# A helical minibinder against TrkA

A lone histidine sits on a loop at this site on TrkA, the Trk system potassium uptake protein from Bacillales. Nearby, helices present a patch of leucine, isoleucine and valine bordered by charged side chains. The structures and binding changes described here come from computation, and none has been measured.

Target sequence: MELRKKQFLVIGLGRFGTSVSRELYKHGHDVVVVDSDEERVEDADGFTSRAIIADTTHEKTLRSLEPESYDAVIVAIGDHIQESILTTLLLKELGVQKLWVKARNQQHHRVLEKIGADRIIHPELDMGIRIAHSLDSDKVIDYVEISVDHSIVELVATKKIAGKTLAKLNIRKRYKCNVLGIKSGENLTITPMPDDMLSAGDVLIVLGGNRDLKKLESDLL

Starting binder, 84 residues: SREEARERRREAMMEFIREMQKELSPKLFEEAIRRLSDFLRENPGATAEELERFLRDLRRDMMRQAIPERRNNRGLRRRGGGYQ

Folding the sequences together gives this model.
């Protein structure tokens, strides 16, 4: 399989828009960025294919970017919800096929759903949830939501389970969770074997339902 | 000119969005934006005049729904008053 170079349009060069643009560019894609702030656009010169000073609430400006030709359009307008709404409305009118939009709050999210954004992104909320999960439990290092009901978590193996094999713990049958890997220091074992023994401080990478993961943590860690 | 017509469309939509966000409950505002979104998709090439007419009609409809919503807030009055 050959990797295809893609083209992206990113509107808004706040912290989120800049981060997305930089990573996409780093991965070898064409990244066009747009912001009405001249300094932000000038600062983007080193991590974009093209940077444009423009106000995307103007239909002529959006049409000139040919936004329907990109593999995705990301609206990362941070400060003015009305500008985000109007820009998103115009992009849908212009036939953009893959439209991801940053939401500032829950109502903005619901409005973007009604407009038909394909994905709505909550960077601050999502990170806050991840941090809160890590702080809530001494045993959770990281947390990634897969669906409304399922997650992948990194759990620290405590003294309670140290010295036991995965077979002895029988996590799949007892908790309906799948151990995807074990990290020992910097070493990662993917697809661990039943005979693999846990040491205190090892990190289990576990997929499961949210309720099942909570029970696993409570019972064994 | 075409540029003037586009600016007229932009100003009409921006003013509508600002006003509805200020005047309507969150739920009605979401509905107002949905209807605007549907109009734009269903009427590509609508003139500034057509859009402005649509926005006037939509504004009137949304504001009317806000008023009856307050009146119907007295569900317990059902036996003592008609909801016509």
């Amino acid at each position: 399989m050959e990797l295809r170079k893609k083209q992206f349009l990113v509107i808004g060069l706040g912290r989120f828009g800049t981060s997305v643009s930089r990573e996409l560019y780093k991965h070898g894609h064409d990244v066009v960025v747009v912001d009405s702030d001249e300094e932000r656009v000038e600062d983007a010169d080193g991590f974009t294919s093209r940077a444009i000073i423009a106000d995307t609430t103007h239909e002529k400006t959006l049409r000139s970017l040919e936004p329907e030709s990109y593999d995705a359009v990301i609206v990362a307008i941070g400060d003015h919800i009305q500008e985000s709404i109007l820009t998103t409305l115009l992009l849908k009118e212009l036939g953009v096929q893959k439209l991801w939009v940053k939401a500032r709050n829950q109502q903005h999210h619901r409005v973007l759903e009604k407009i038909g954004a394909d994905r709505i992104i909550h960077p601050e909320l999502d990170m806050g949830i991840r941090i809160a999960h890590s702080l809530d439990s001494d045993k959770v290092i990281d947390y990634v939501e897969i669906s409304v009901d399922h997650s992948i978590v990194e759990l620290v193996a405590t003294k309670k389970i140290a010295g036991k094999t995965l077979a002895k713990l029988n996590i799949r049958k007892r908790y309906k969770c799948n151990v995807l890997g074990i990290k020992s220091g910097e070493n990662l074992t993917i697809t661990p074997m039943p005979d693999d023994m846990l040491s205190a401080g090892d990190v289990l990478i576990v997929l499961g339902g949210n309720r099942d993961l909570k029970k696993l943590e409570s019972d064994l860690l | 000119s075409r540029e003037e017509a586009r600016e007229r469309r932009r100003e009409a939509m921006m003013e509508f969005i600002r006003e509805m966000q200020k005047e309507l409950s969150p739920k009605l505002f979401e509905e107002a934006i949905r209807r605007l979104s549907d109009f734009l998709r269903e009427n590509p090439g609508a003139t500034a005049e057509e859009l402005e007419r649509f926005l006037r009609d939509l504004r009137r409809d949304m504001m009317r729904q806000a008023i009856p919503e307050r009146r119907n807030n007295r569900g317990l009055r059902r036996r003592g008053g008609g909801y016509q």

The binder's first helix runs past that histidine, His58, and over the target's Leu86 and Gln82. Its second helix covers the target's Ile85, Leu89, Val111 and Ile115.

## The hydrophobic centre and its neighbours

The first candidate changes binder Phe29 to Met and is predicted to bind far more weakly than the start. The phenylalanine, on the second helix, rests against the target's Ile85 and Val111, whereas the mutant has no reliable placement. A flexible methionine probably cannot fill that space as a flat, rigid ring does, and Phe29 stays.

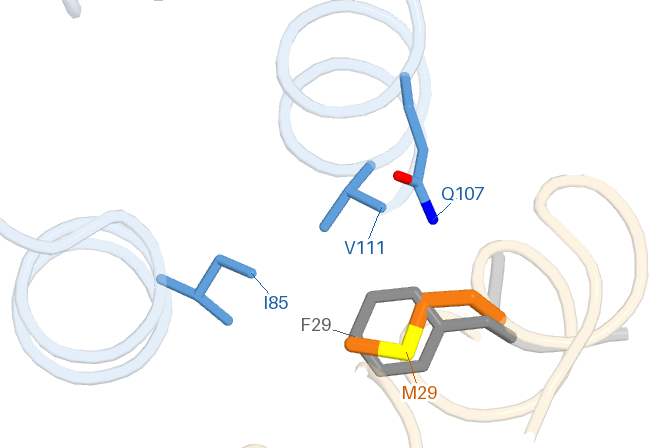
Phe29 to Met, with the old side chain in gray, the new one in orange, and target Ile85, Gln107 and Val111 in blue. Here and below, any dashes link polar atoms that lie close in one sampled model; the discussion ignores those that don't recur across predictions.

The next candidate combines Arg10 to Asn, Met13 to Glu, Gln21 to His and Leu40 to Val, and its predicted binding is much weaker. Originally, Arg10 hydrogen-bonds to the target's Thr57 and His58, and Gln21 to its Gln82, while Met13 covers target Leu86 and Leu40 meets target Leu89 and Glu93. The mutant does not dock convincingly. A carboxylate against Leu86 is a plausible cost, but the four effects cannot be separated.

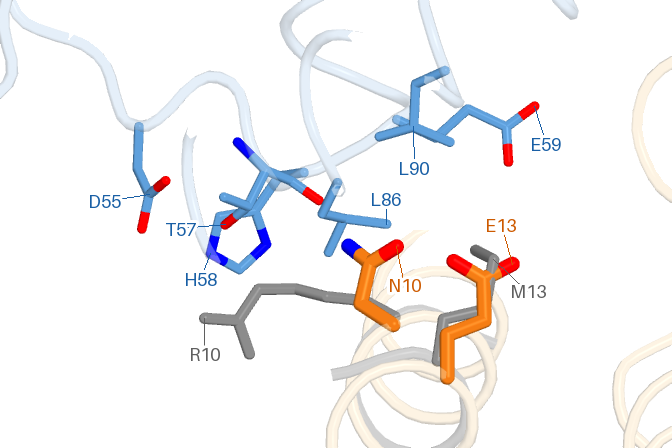
Arg10 to Asn and Met13 to Glu, laid onto the earlier pose beside target Thr57, His58 and Leu86.

Changing Ile17 to Phe, on the binder's first helix, also weakens predicted binding sharply. The isoleucine fits among the target's Gln82, Ile85 and Leu86. With phenylalanine the binding mode becomes uncertain, which suggests that the ring is too bulky here.

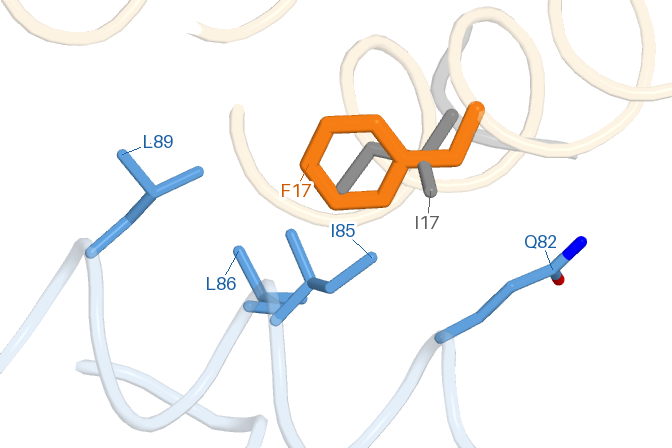
Ile17 to Phe among target Gln82, Ile85, Leu86 and Leu89.

With Met13 to Leu and Lys27 to Asp, the binder is predicted to bind about as tightly as before. Leucine takes over the contact with target Leu86, so either nonpolar side chain seems to serve, and binder position 27 has no persistent partner in either form. Elsewhere, binder Glu3 loses its salt bridge to target Lys60 and binder Met14 leaves target Thr57, while binder Arg6 is no longer near target Arg63. The start remains the best design so far.

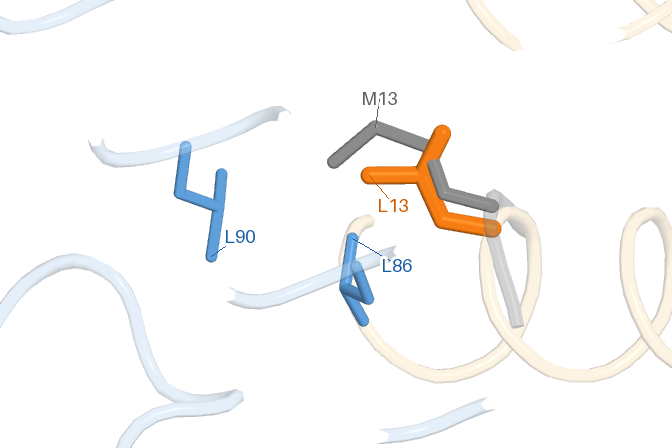
Met13 to Leu beside target Leu86 and Leu90.

## The lysines on either flank

A candidate carrying Arg34 to Glu and Ser37 to Ala, both on the second helix, is predicted to bind more tightly. Arg34 lies against target Lys114, positive beside positive, and glutamate keeps that contact while adding a salt bridge. Ala37 gives up the serine's hydrogen bond to the backbone of target Ile115 and only grazes the surface. The charge reversal is the likelier explanation, although neither mutation is tested alone. Both are carried forward.

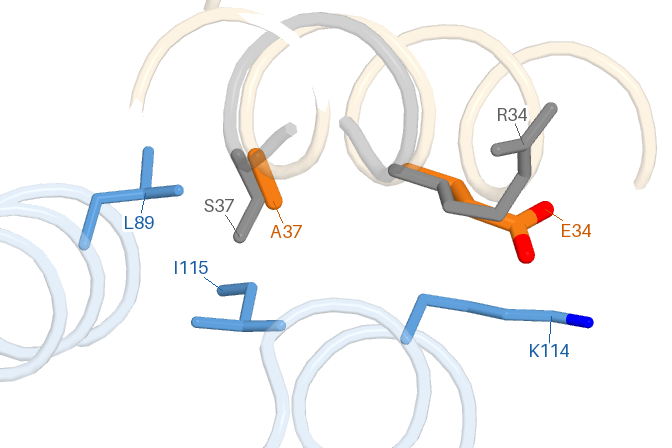
Ser37 to Ala and Arg34 to Glu near target Leu89, Lys114 and Ile115.

On this background, Glu3 to Arg, Arg6 to Lys, Arg18 to Lys and Leu40 to Phe together give weaker predicted binding. Position 3 trades its salt bridge with target Lys60 for a like-charge pairing, which may account for the loss. Binder Lys6 still faces the positive Arg63 of the target, Lys18 still touches target Gln82, and Phe40 reaches target Glu93 as well as Leu89. None is kept.

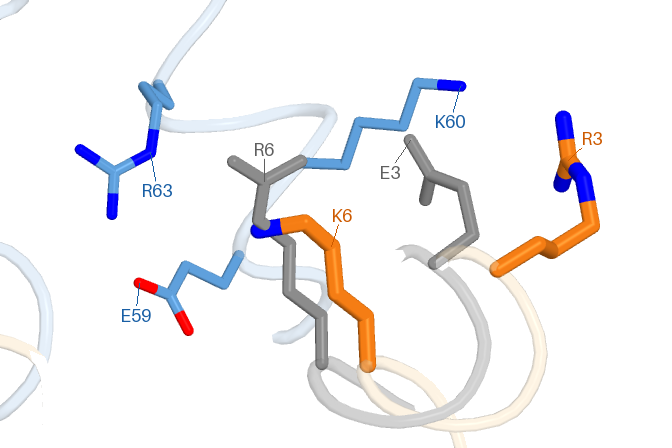
Arg6 to Lys and Glu3 to Arg near target Glu59, Lys60 and Arg63.

## From the histidine loop to Arg110

The candidate with Glu3 to Asp, Arg10 to Phe, Met14 to Leu and Glu34 to Arg is predicted to bind far more weakly. No dependable complex emerges, so only the old contacts offer clues. Phenylalanine cannot replace Arg10's hydrogen bond to target Thr57, and leucine may not match Met14's reach across the target's Thr57, Gln82, Glu83 and Leu86. Restoring Arg34 also removes the acidic partner of target Lys114.

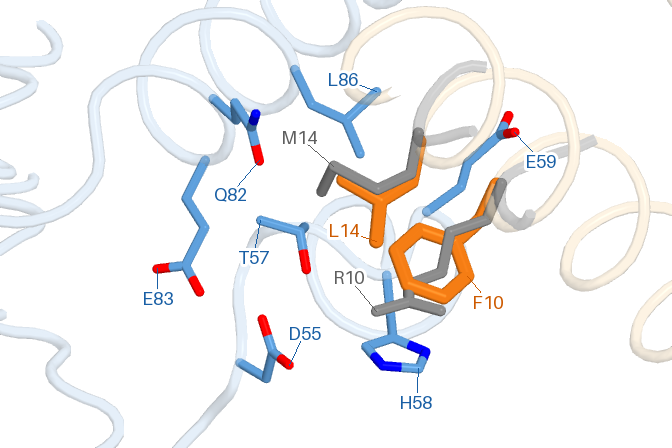
Arg10 to Phe and Met14 to Leu near target Thr57, His58, Gln82, Glu83 and Leu86.

Mutating binder Ile33 to Tyr causes a large drop in predicted binding. From the second helix, isoleucine nestles among the target's Ile85, Val111 and Ile115, while the tyrosine variant cannot be placed with confidence. This nonpolar hollow presumably suits neither the larger ring nor its hydroxyl.

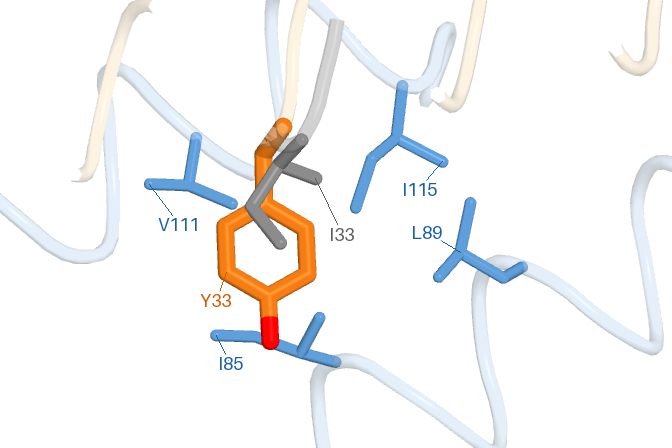
Ile33 to Tyr among target Ile85, Leu89, Val111 and Ile115.

One turn earlier, Glu30 to Asp yields a binder expected to bind much more weakly. Glutamate lies along the target's Gln107, Arg110 and Val111 and forms a salt bridge with Arg110. Aspartate has the same charge but is one methylene shorter, and the docking becomes unreliable. Reach appears to matter here, and Glu30 stays.

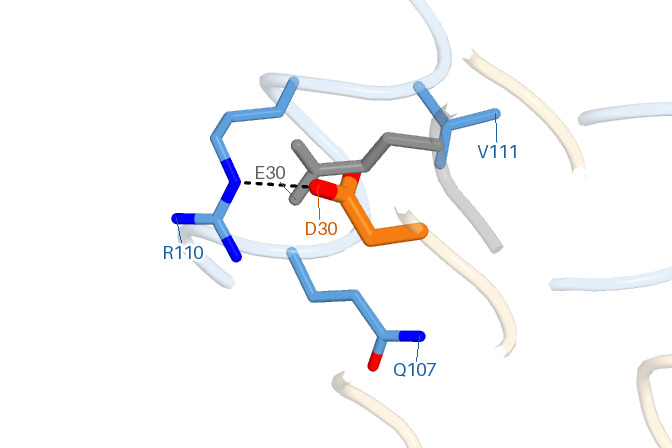
Glu30 to Asp beside target Gln107, Arg110 and Val111.

## The edge at Lys60 and Arg63

Changing Arg6 to Tyr on the first helix tightens predicted binding. The arginine sits close to target Arg63, a like charge. Tyrosine instead lies against the target's Glu59, Lys60 and Arg63 and hydrogen-bonds to Arg63. It probably both adds packing and relieves a repulsion that the earlier lysine preserved. Tyr6 joins the best design so far.

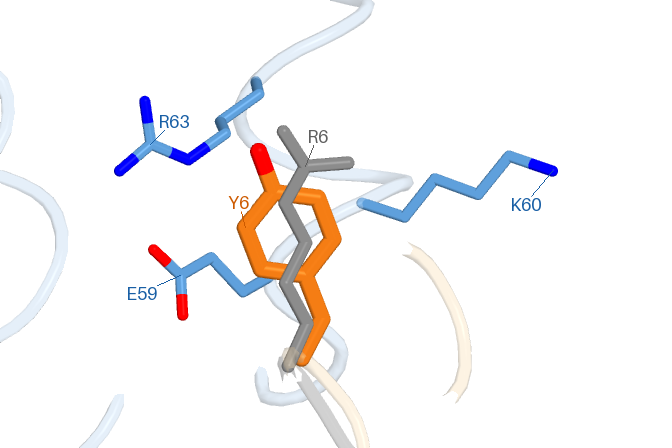
Arg6 to Tyr beside target Glu59, Lys60 and Arg63.

Pairing Arg2 to Leu with Glu3 to Asp leaves predicted binding essentially unchanged. Binder position 2 makes no lasting contact either way, and Asp3 maintains the packing and salt bridge with target Lys60. The shorter acid seems adequate here, but the pair is not adopted.

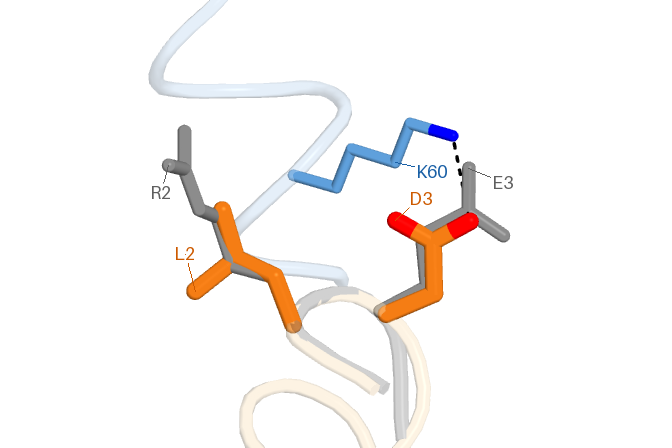
Glu3 to Asp and Arg2 to Leu, with target Lys60.

## Around Lys92, Glu93 and the histidine loop

When Glu3 to Asp comes with Arg41 to Gln, the candidate is predicted to bind far more weakly. Asp3 again pairs with target Lys60. On the second helix, Arg41 has no regular partner, and glutamine just brushes target Lys92. These contacts do not explain so large a loss.

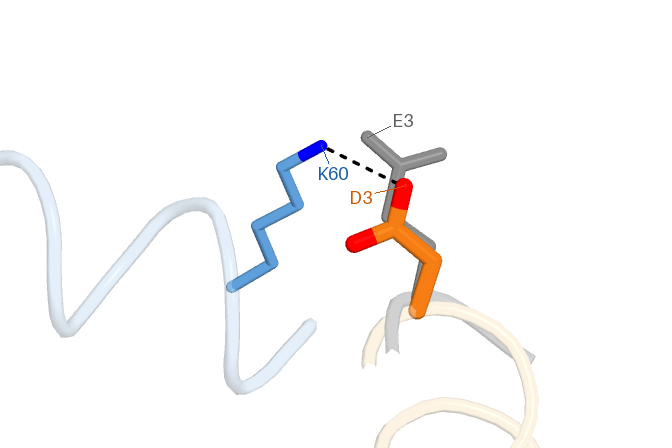
Glu3 to Asp beside target Lys60.

Combining Arg41 to Gln with Arg74 to Ala, in a binder loop, weakens predicted binding. Here Gln41 rests on target Lys92 and hydrogen-bonds to the backbone of target Ile115, while position 74 has no stable contact before or after. Again the contacts offer no explanation, and the candidate is set aside.

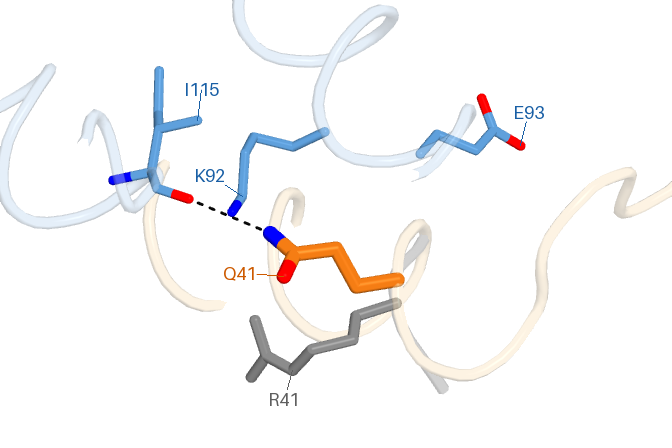
Arg41 to Gln near target Lys92, Glu93 and Ile115.

Back on the first helix, Arg9 to Gln with Arg10 to Tyr is predicted to bind much more weakly. In the best design so far, Arg9 forms salt bridges with the target's Glu59 and Glu93. Arg10 pairs with target Asp55, hydrogen-bonds to Thr57 and leans on His58. The mutant has no well-defined placement, plausibly because neutral residues leave those target acids without partners, though the share of each mutation is unknown.

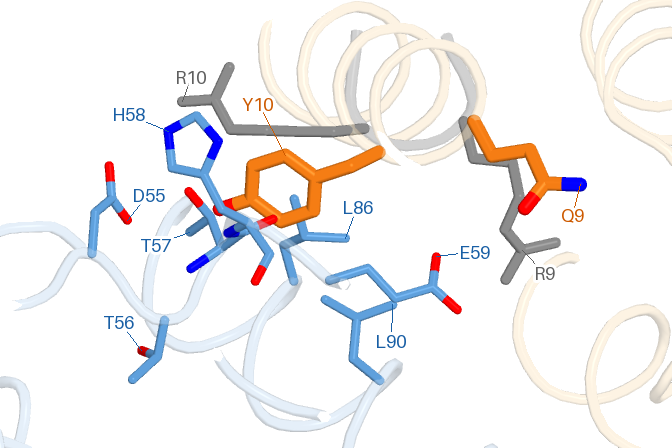
Arg10 to Tyr and Arg9 to Gln, laid onto the earlier pose near target Asp55, Thr57, His58 and Glu59.

A candidate with Glu3 to Asp, Arg18 to Thr, Arg41 to Gln and Pro44 to Arg is predicted to bind more tightly. Asp3 holds the salt bridge to target Lys60, and Thr18 only skims target Gln82, where arginine made fuller contact. Gln41 meets the target's Lys92 and Ile115 backbone. In the binder's loop, Arg44 hydrogen-bonds to the backbone of target Glu93, whereas proline had no consistent contact. Because Asp3 and Gln41 fare badly as a pair, the gain seems to depend on Thr18, Arg44 or both. All four are kept.

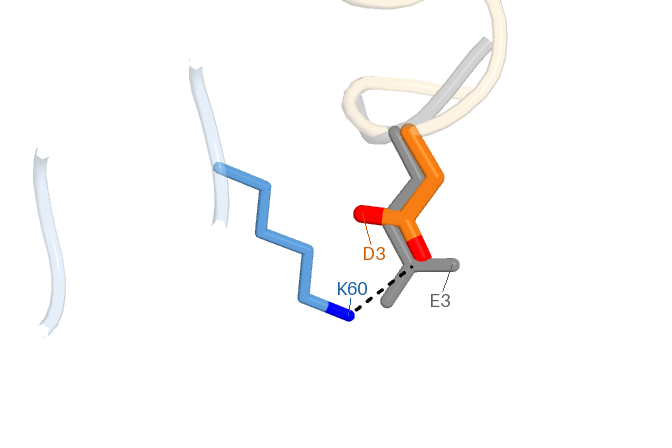
Glu3 to Asp next to target Lys60.

## The whole interface

That candidate is the best overall and is predicted to bind far more tightly than the start. It carries Asp3, Tyr6, Thr18, Glu34, Ala37, Gln41 and Arg44.

Final sequence: SRDEAYERRREAMMEFITEMQKELSPKLFEEAIERLADFLQENRGATAEELERFLRDLRRDMMRQAIPERRNNRGLRRRGGGYQ

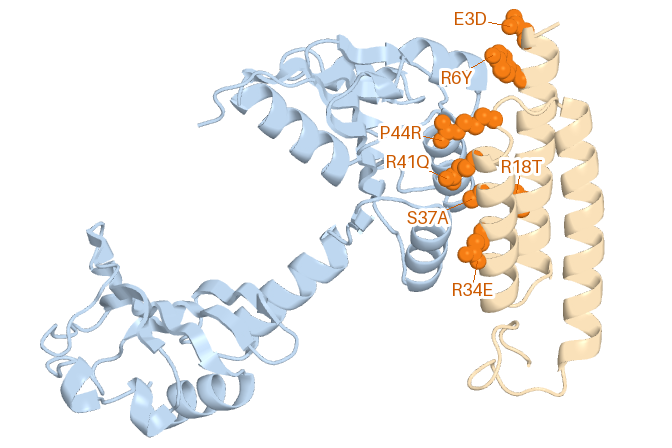
The final complex, with the target in pale blue, the binder in pale orange and side chains that differ from the start as orange spheres.

The predictions favor a closely fitted nonpolar centre, with binder Ile17, Phe29 and Ile33 covering the target's Ile85, Leu86, Val111 and Ile115. Binder Met14, Leu36 and Leu40 extend that surface, and position 13 accepts methionine or leucine.

Around the centre, they favor complementary charge: an acid at binder position 3 for target Lys60, glutamates at 30 and 34 for target Arg110 and Lys114, and arginines at 9 and 10 for the target's acids and histidine loop. Apart from Glu30, these charge preferences are inferred from combined mutations. Tyrosine suits position 6, while the hydrogen bonds from Gln41 and Arg44 to the target's backbone are favored only as part of a combination.

The changes to avoid are aromatic rings at binder positions 17 and 33, methionine at 29, a shorter acid at 30, and probably positive charges facing the target's Lys60, Arg63 or Lys114.